# Fitting a helical minibinder to a Gadiformes S100 protein

This site asks a binder to cover an oily surface with a polar border. Two target helices present methionine, leucine, valine and cysteine side chains, while lysines, glutamates and a loop with exposed backbone lie around them. A binder has to displace water from the middle without stranding polar groups at the edge. The target is protein S100 from Gadiformes, the cods and their relatives, and the sequence may represent just one domain.

Target sequence: MQDPTPMEASLAILYGTFVKYASGEDDNDPTTISKKELAKLLEEQLPHLGGKKVLDCMMKTLDADQDGTLNFMEYSAMVTTLSMCLHMVCETQGE

The starting design is a three-helix minibinder of 63 residues: SKEEKKKRLLAKVNKKADKFAARNGLSEEKKEFLKEVLKAFIDEDIDRFLEFIKIIKKIVKKQ

All structures and effects on binding described here are computed, not measured. Each trial makes substitutions in the best design so far, called the incumbent, and is compared with it.

## The pocket between the target helices

Trial 1 is F41->D + I53->W. Binder F41, on helix 2, sits among target L49, V54, L82 and C85, and binder I53, on helix 3, rests on target V89. The pair is predicted to be damaging, and the starting design stays. The aspartate keeps only V54, while the tryptophan spreads across target L49, C85, L86 and V89. A carboxylate in a nonpolar pocket is a plausible cost, although the bulky tryptophan could also contribute.

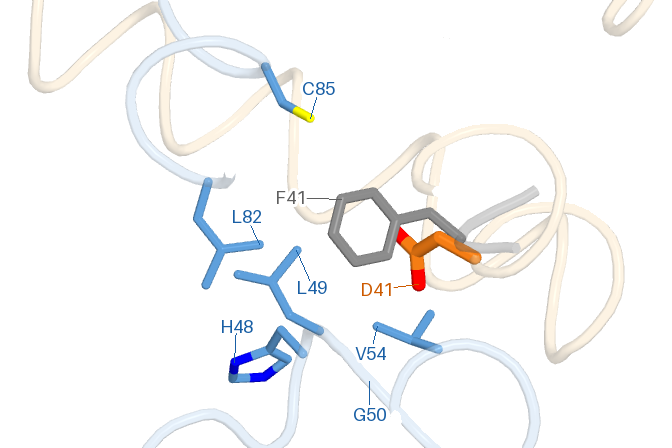
F41->D beside target L49, V54, L82 and C85, with the old side chain in gray, the new one in orange and target residues in blue. In every panel, a dashed line is a polar contact in that particular model; some don't hold up in repeat predictions, and the text doesn't count them.

Trial 2, F41->Y, adds only a hydroxyl to the ring in that same pocket. This is predicted to be damaging and is not kept. The tyrosine hydrogen-bonds to the backbone of target L49 and still meets L49, V54 and L82, but loses C85. The new bond probably does not repay the cost of taking a hydroxyl out of water and fitting it here.

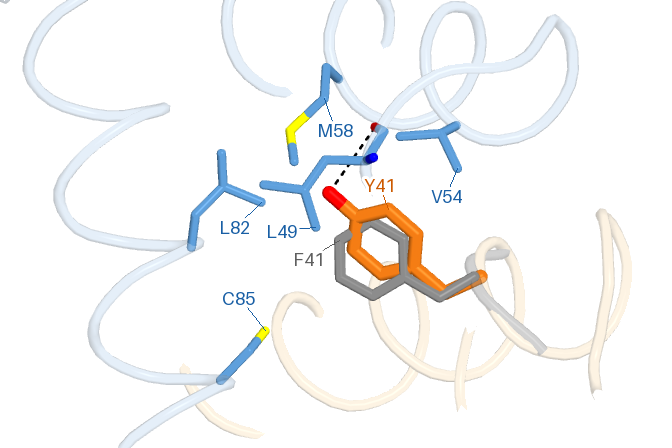
F41->Y with target L49, V54, M58, L82 and C85.

## The C-terminal helix and the opposite rim

Trial 3 combines A17->V + K57->M. Binder A17, on helix 1, touches target M88, and binder K57, on helix 3, lies against target C90. The combination is predicted to be advantageous and becomes the incumbent. The valine keeps M88, and the methionine reaches both C90 and Q93. Binder K12, V13 and K16 gain contact with target T92, V89 and E91 respectively, while the salt bridge from binder R23 to E91 disappears. More nonpolar cover for the target's C-terminal helix may explain the gain, but neither substitution can be credited alone.

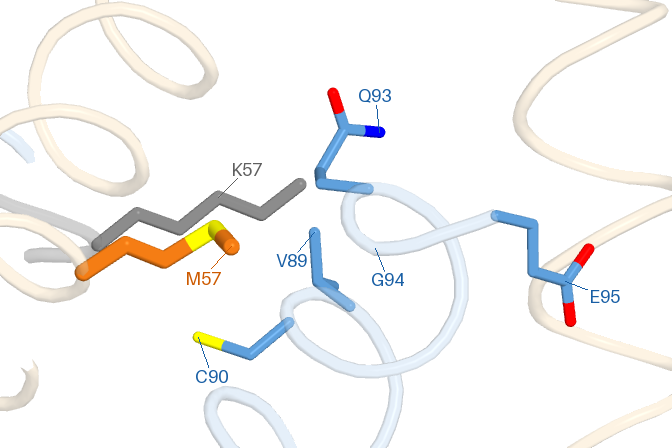
K57->M with target V89, C90, Q93, G94 and E95.

Trial 4, E36->D, shortens an acid on binder helix 2 that only grazes target C57, K60 and T61. The change is predicted to be neutral, so the incumbent stands. The aspartate just brushes C57, which suggests that little depends on reach at this rim position.

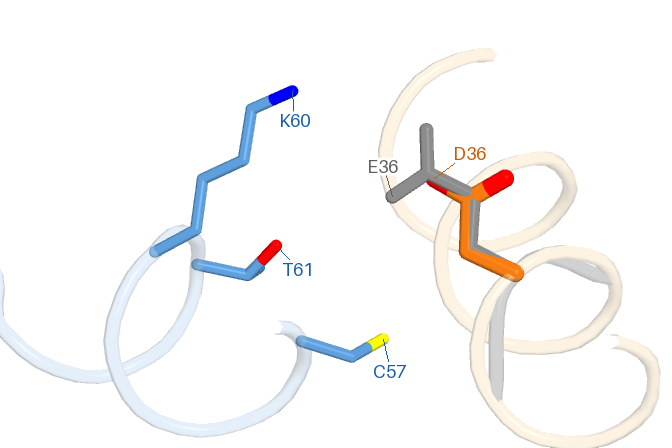
E36->D near target C57, K60 and T61.

## Nonpolar contacts from binder helices 2 and 3

In trial 5, F52->S replaces a ring on binder helix 3 that lies against target H48, L49 and L86. It is predicted to be severely damaging and is dropped. The serine hardly reaches H48 and L49 and no longer meets L86, which binder I56 now touches. The ring probably seals the junction between the target's loop and its C-terminal helix, a space that a small polar side chain cannot fill.

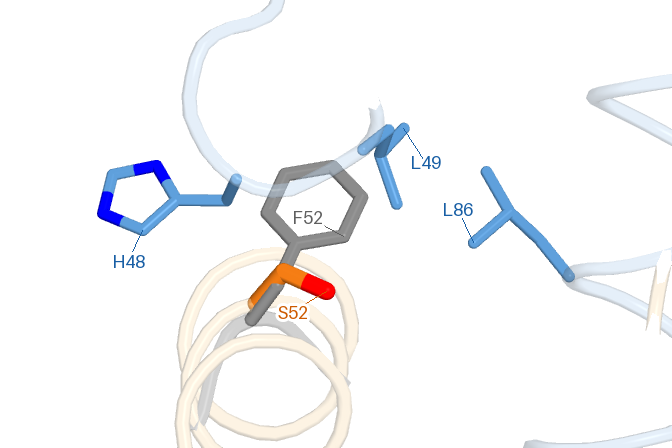
F52->S with target H48, L49 and L86.

Trial 6 is L38->I, at a binder helix 2 position that contacts target C85 and M88. This is predicted to be advantageous, and it joins the incumbent. The isoleucine keeps C85 and trades M88 for V89, while binder V13 gains target T92 and binder I53 gains target C90. Since the two isomers have nearly the same size and polarity, the benefit probably comes from shape, with branching nearer the backbone settling the helices together differently.

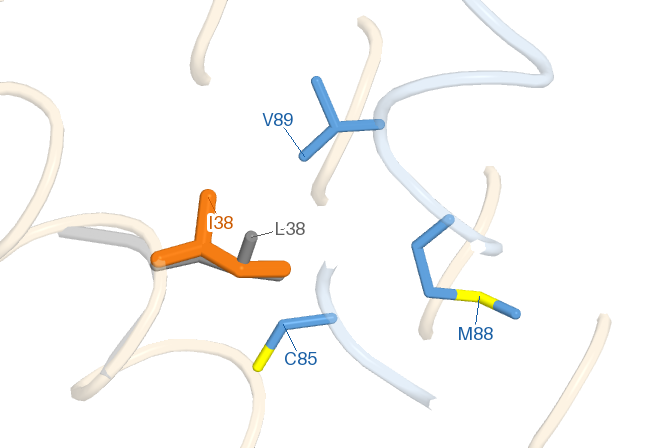
L38->I with target C85, M88 and V89.

Trial 7 pairs K12->R + F49->L. Binder K12, on helix 1, rests on target T92, and binder F49, on helix 3, contacts target L49 and V89. Together they are predicted to be advantageous, and both are carried forward. The arginine keeps T92 and adds a hydrogen bond to its backbone, whereas the new leucine only skims target H48, L49 and V89. Binder L50 and I56 pick up target Q93 and L86, and binder I38 moves from V89 back to M88. The new bond may help, or removing the ring may let neighbors fit better; the trial cannot separate these effects.

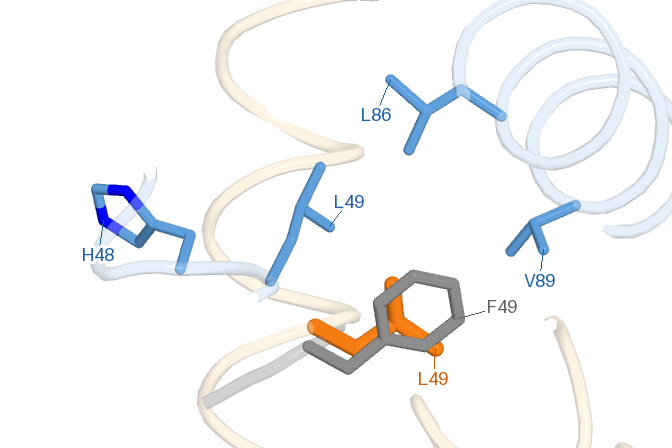
F49->L with target H48, L49, L86 and V89.

## The flank along binder helix 1

Trial 8, R23->K, alters a binder helix 1 residue that has no lasting contact with the target in the incumbent. The prediction is neutral, and the arginine stays. The lysine makes no stable contact either, as might be expected when one exposed positive side chain replaces another.

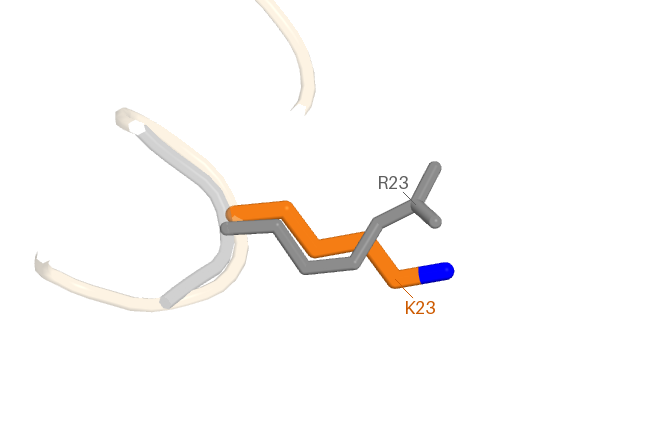
R23->K, with no target residue near enough to be drawn.

Trial 9 makes V13->A + L34->I. Binder V13 touches target V89 and T92, and binder L34, on helix 2, touches target M84. Both together are predicted to be tolerated, with no gain to carry forward. The alanine retains only a faint contact with T92, the isoleucine keeps M84, and binder I38 gains V89. That added contact may offset what the valine gives up.

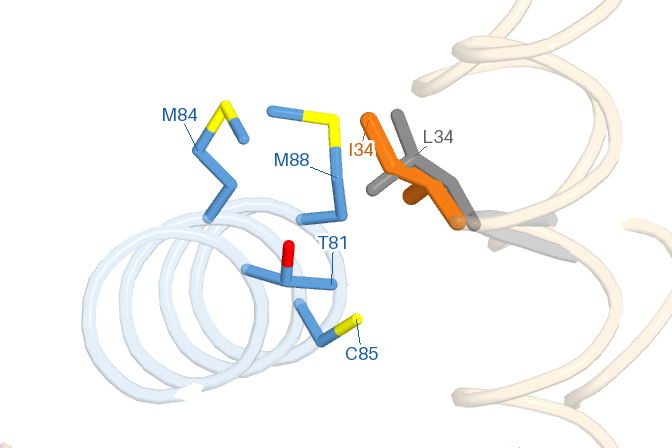
L34->I with target T81, M84, C85 and M88.

## The target loop and the adjoining core

Trial 10 is F33->M + R48->Q. Binder F33, on helix 2, covers target C57, M58, T61, L62 and T81. Binder R48, on helix 3, leans on target H48 and hydrogen-bonds to the backbone of P47, H48 and G50. The pair is predicted to be damaging, and the incumbent holds. The methionine retains only T61, while the glutamine keeps the loop contacts except the bond to G50. Uncovering the patch beneath the ring looks the likelier cost, though the lost positive charge may also matter.

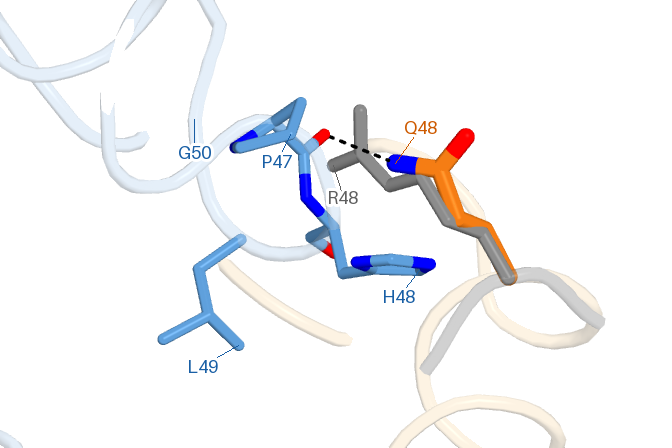
R48->Q beside the target loop of P47, H48, L49 and G50.

Trial 11, F41->M + R48->K, changes both the binder's pocket ring, which meets target L49, V54, L82 and C85, and its loop-binding arginine. This is predicted to be tolerated, without displacing the incumbent. The methionine contacts only C85, and the lysine rests on H48 without the backbone hydrogen bonds. The contacts alone do not explain why so much can be lost at no evident cost, though each substitution preserves its position's nonpolar or positive character.

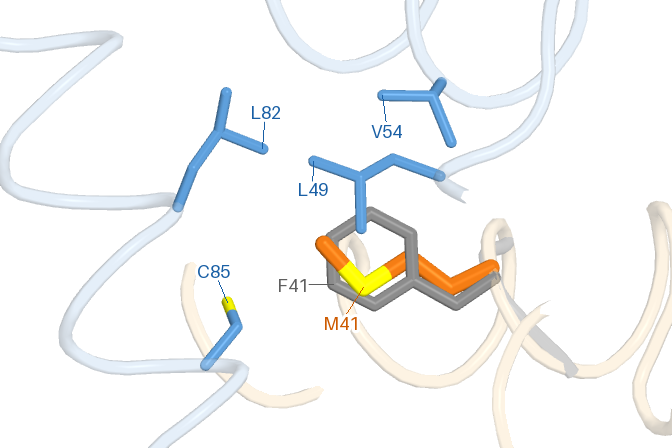
F41->M with target L49, V54, L82 and C85.

Trial 12 combines L34->I + R48->K, where the binder's leucine touches target M84 and its arginine bonds to the target loop. The predicted effect is neutral, and neither is kept. The isoleucine holds M84, and the lysine again only rests on H48. The arginine's hydrogen bonds therefore appear dispensable, at least when a long positive side chain remains.

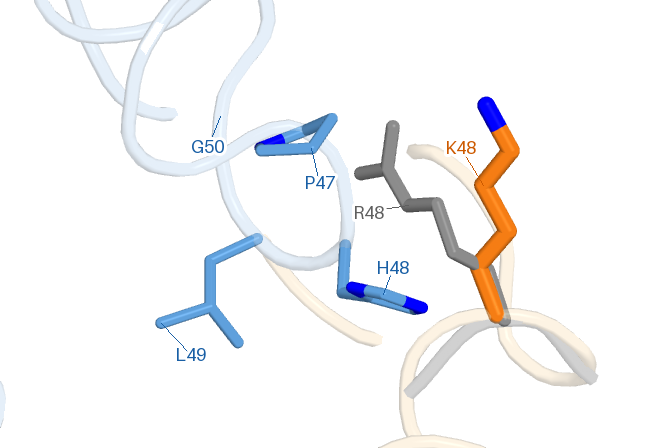
R48->K with target P47, H48, L49 and G50.

Trial 13 makes F41->M alone, replacing the binder ring that lies among target L49, V54, L82 and C85. By itself it is predicted to be tolerated, and the incumbent keeps phenylalanine. The methionine touches target L49 and C85. Set beside the tyrosine result, this suggests that the pocket cares more about nonpolar bulk than about aromaticity.

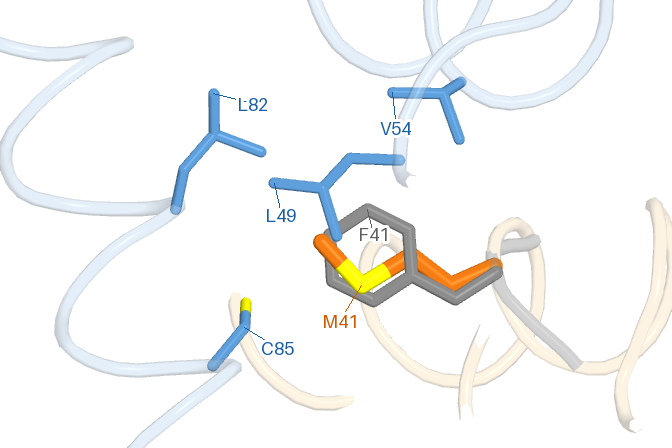
F41->M in the pocket of target L49, V54, L82 and C85.

Trial 14 is F41->V + E44->W. Besides the pocket ring, it replaces binder E44, which lies on target G51 and K53 and hydrogen-bonds to the backbone of target K52 and K53. The prediction is that this is damaging, so it is set aside. The valine touches target L49 and C85, and the tryptophan lies on G50 and G51, bonding to the P47 backbone while binder R48 loses its own bond there. Valine may underfill the pocket. The glutamate may also be missed, since the start of a helix offers free backbone NH groups that suit a carboxylate.

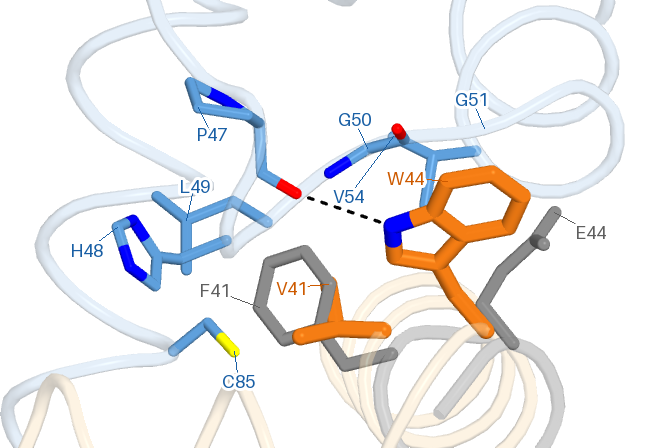
E44->W + F41->V with target P47, L49, G50, G51, V54 and C85.

## The polar edges

Trial 15, R12->Y + R48->L, replaces the binder arginines that bond to the backbone of target T92 and of the P47–G50 loop. It is predicted to be strongly damaging and is not adopted. The tyrosine stays on T92 but bonds to target E95 instead, and the leucine simply rests on H48. Lysine at binder position 48 also lacks the loop bonds, so their loss is an insufficient explanation. Placing leucine against polar backbone, removing positive charge, or the tyrosine itself may be responsible.

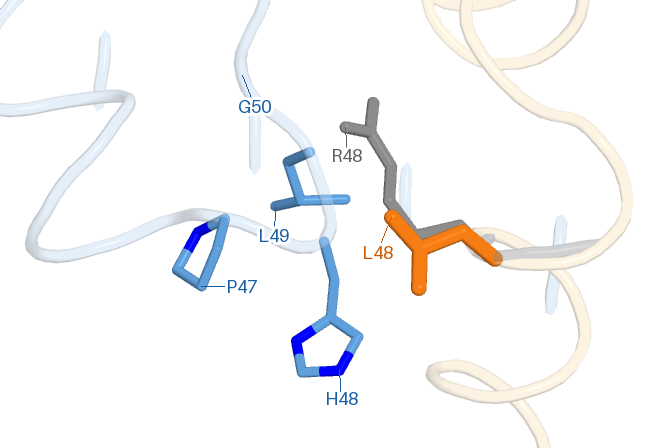
R48->L with target P47, H48, L49 and G50.

Trial 16 makes K16->H + A40->Q. Binder K16, on helix 1, lies along target E91, and binder A40, on helix 2, sits against target K53 and V54. These are predicted to be very damaging together, leaving the incumbent in place. Both new side chains touch more: the histidine meets target M88, E91 and T92, and the glutamine adds target C57. However, binder F33 loses C57, binder D43 loses K53, and binder R48 loses its bond to H48. The glutamine may crowd a close helix contact, and the histidine probably gives up a favorable charge near E91.

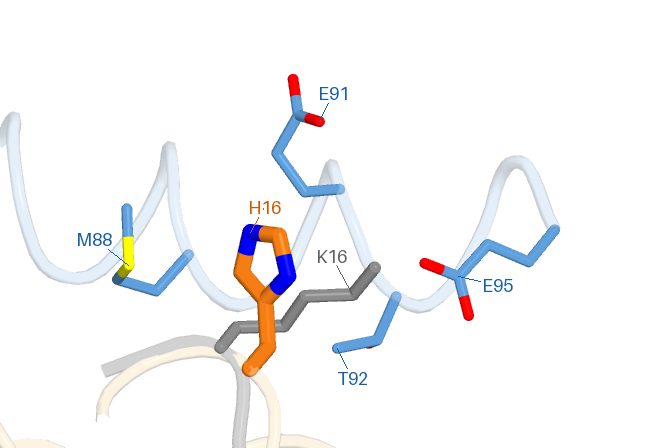
K16->H with target M88, E91, T92 and E95.

Trial 17 is A40->W + E44->K. The binder's alanine touches target K53 and V54, and its glutamate bonds to the backbone of target K52 and K53. A severely damaging effect is predicted, and neither substitution is kept. The tryptophan contacts only K53, and the lysine turns toward the backbone of target P47 and G50. Binder V37 loses C57, D43 loses K53, and R48 loses its bond to P47. A large ring in a tight space and a reversed charge beside target lysines are both plausible causes.

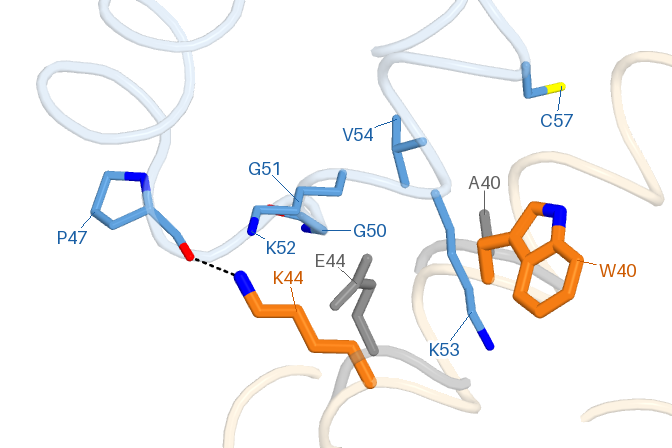
E44->K + A40->W with target P47, G50, G51, K52, K53, V54 and C57.

## What the target asks of a binder

The best design is the incumbent from trial 7, carrying K12->R + A17->V + L38->I + F49->L + K57->M. It is predicted to be a large improvement on the start, and its interface is modelled with confidence.

Final sequence: SKEEKKKRLLARVNKKVDKFAARNGLSEEKKEFLKEVIKAFIDEDIDRLLEFIKIIMKIVKKQ

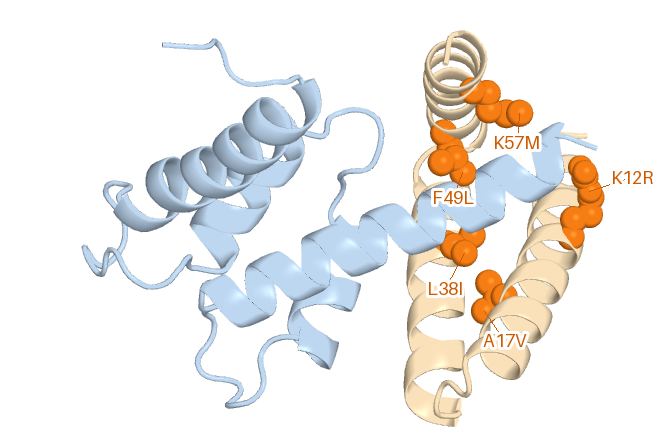
The final complex, with the target in pale blue, the binder in pale orange and side chains that differ from the start as orange spheres.

The predictions favor a nonpolar core built on binder positions 33, 37, 38, 41 and 52. The clearest single-substitution evidence supports keeping the F52 ring against target H48, L49 and L86, choosing isoleucine over leucine at 38 beside target C85, and filling the pocket at 41 with phenylalanine or methionine. Paired substitutions suggest keeping F33 over target C57, M58 and L62, and covering the target's C-terminal helix with binder V17 and M57. Binder R12 and L49 are likewise favored as a pair.

At the edges, the predictions favor a small residue at binder position 40, glutamate at 44 where the target helix begins, lysine at 16, and arginine or lysine at 48, although these preferences all rest on combined substitutions. Binder positions 23, 34 and 36 accept conservative changes. The features to avoid are polar groups in the pocket at 41, a small polar residue at 52, and probably bulk at 40 or the loss of the acid at 44. An added contact or hydrogen bond is not enough reason to expect tighter binding, because the predictions favor side chains whose size and polarity suit their surroundings.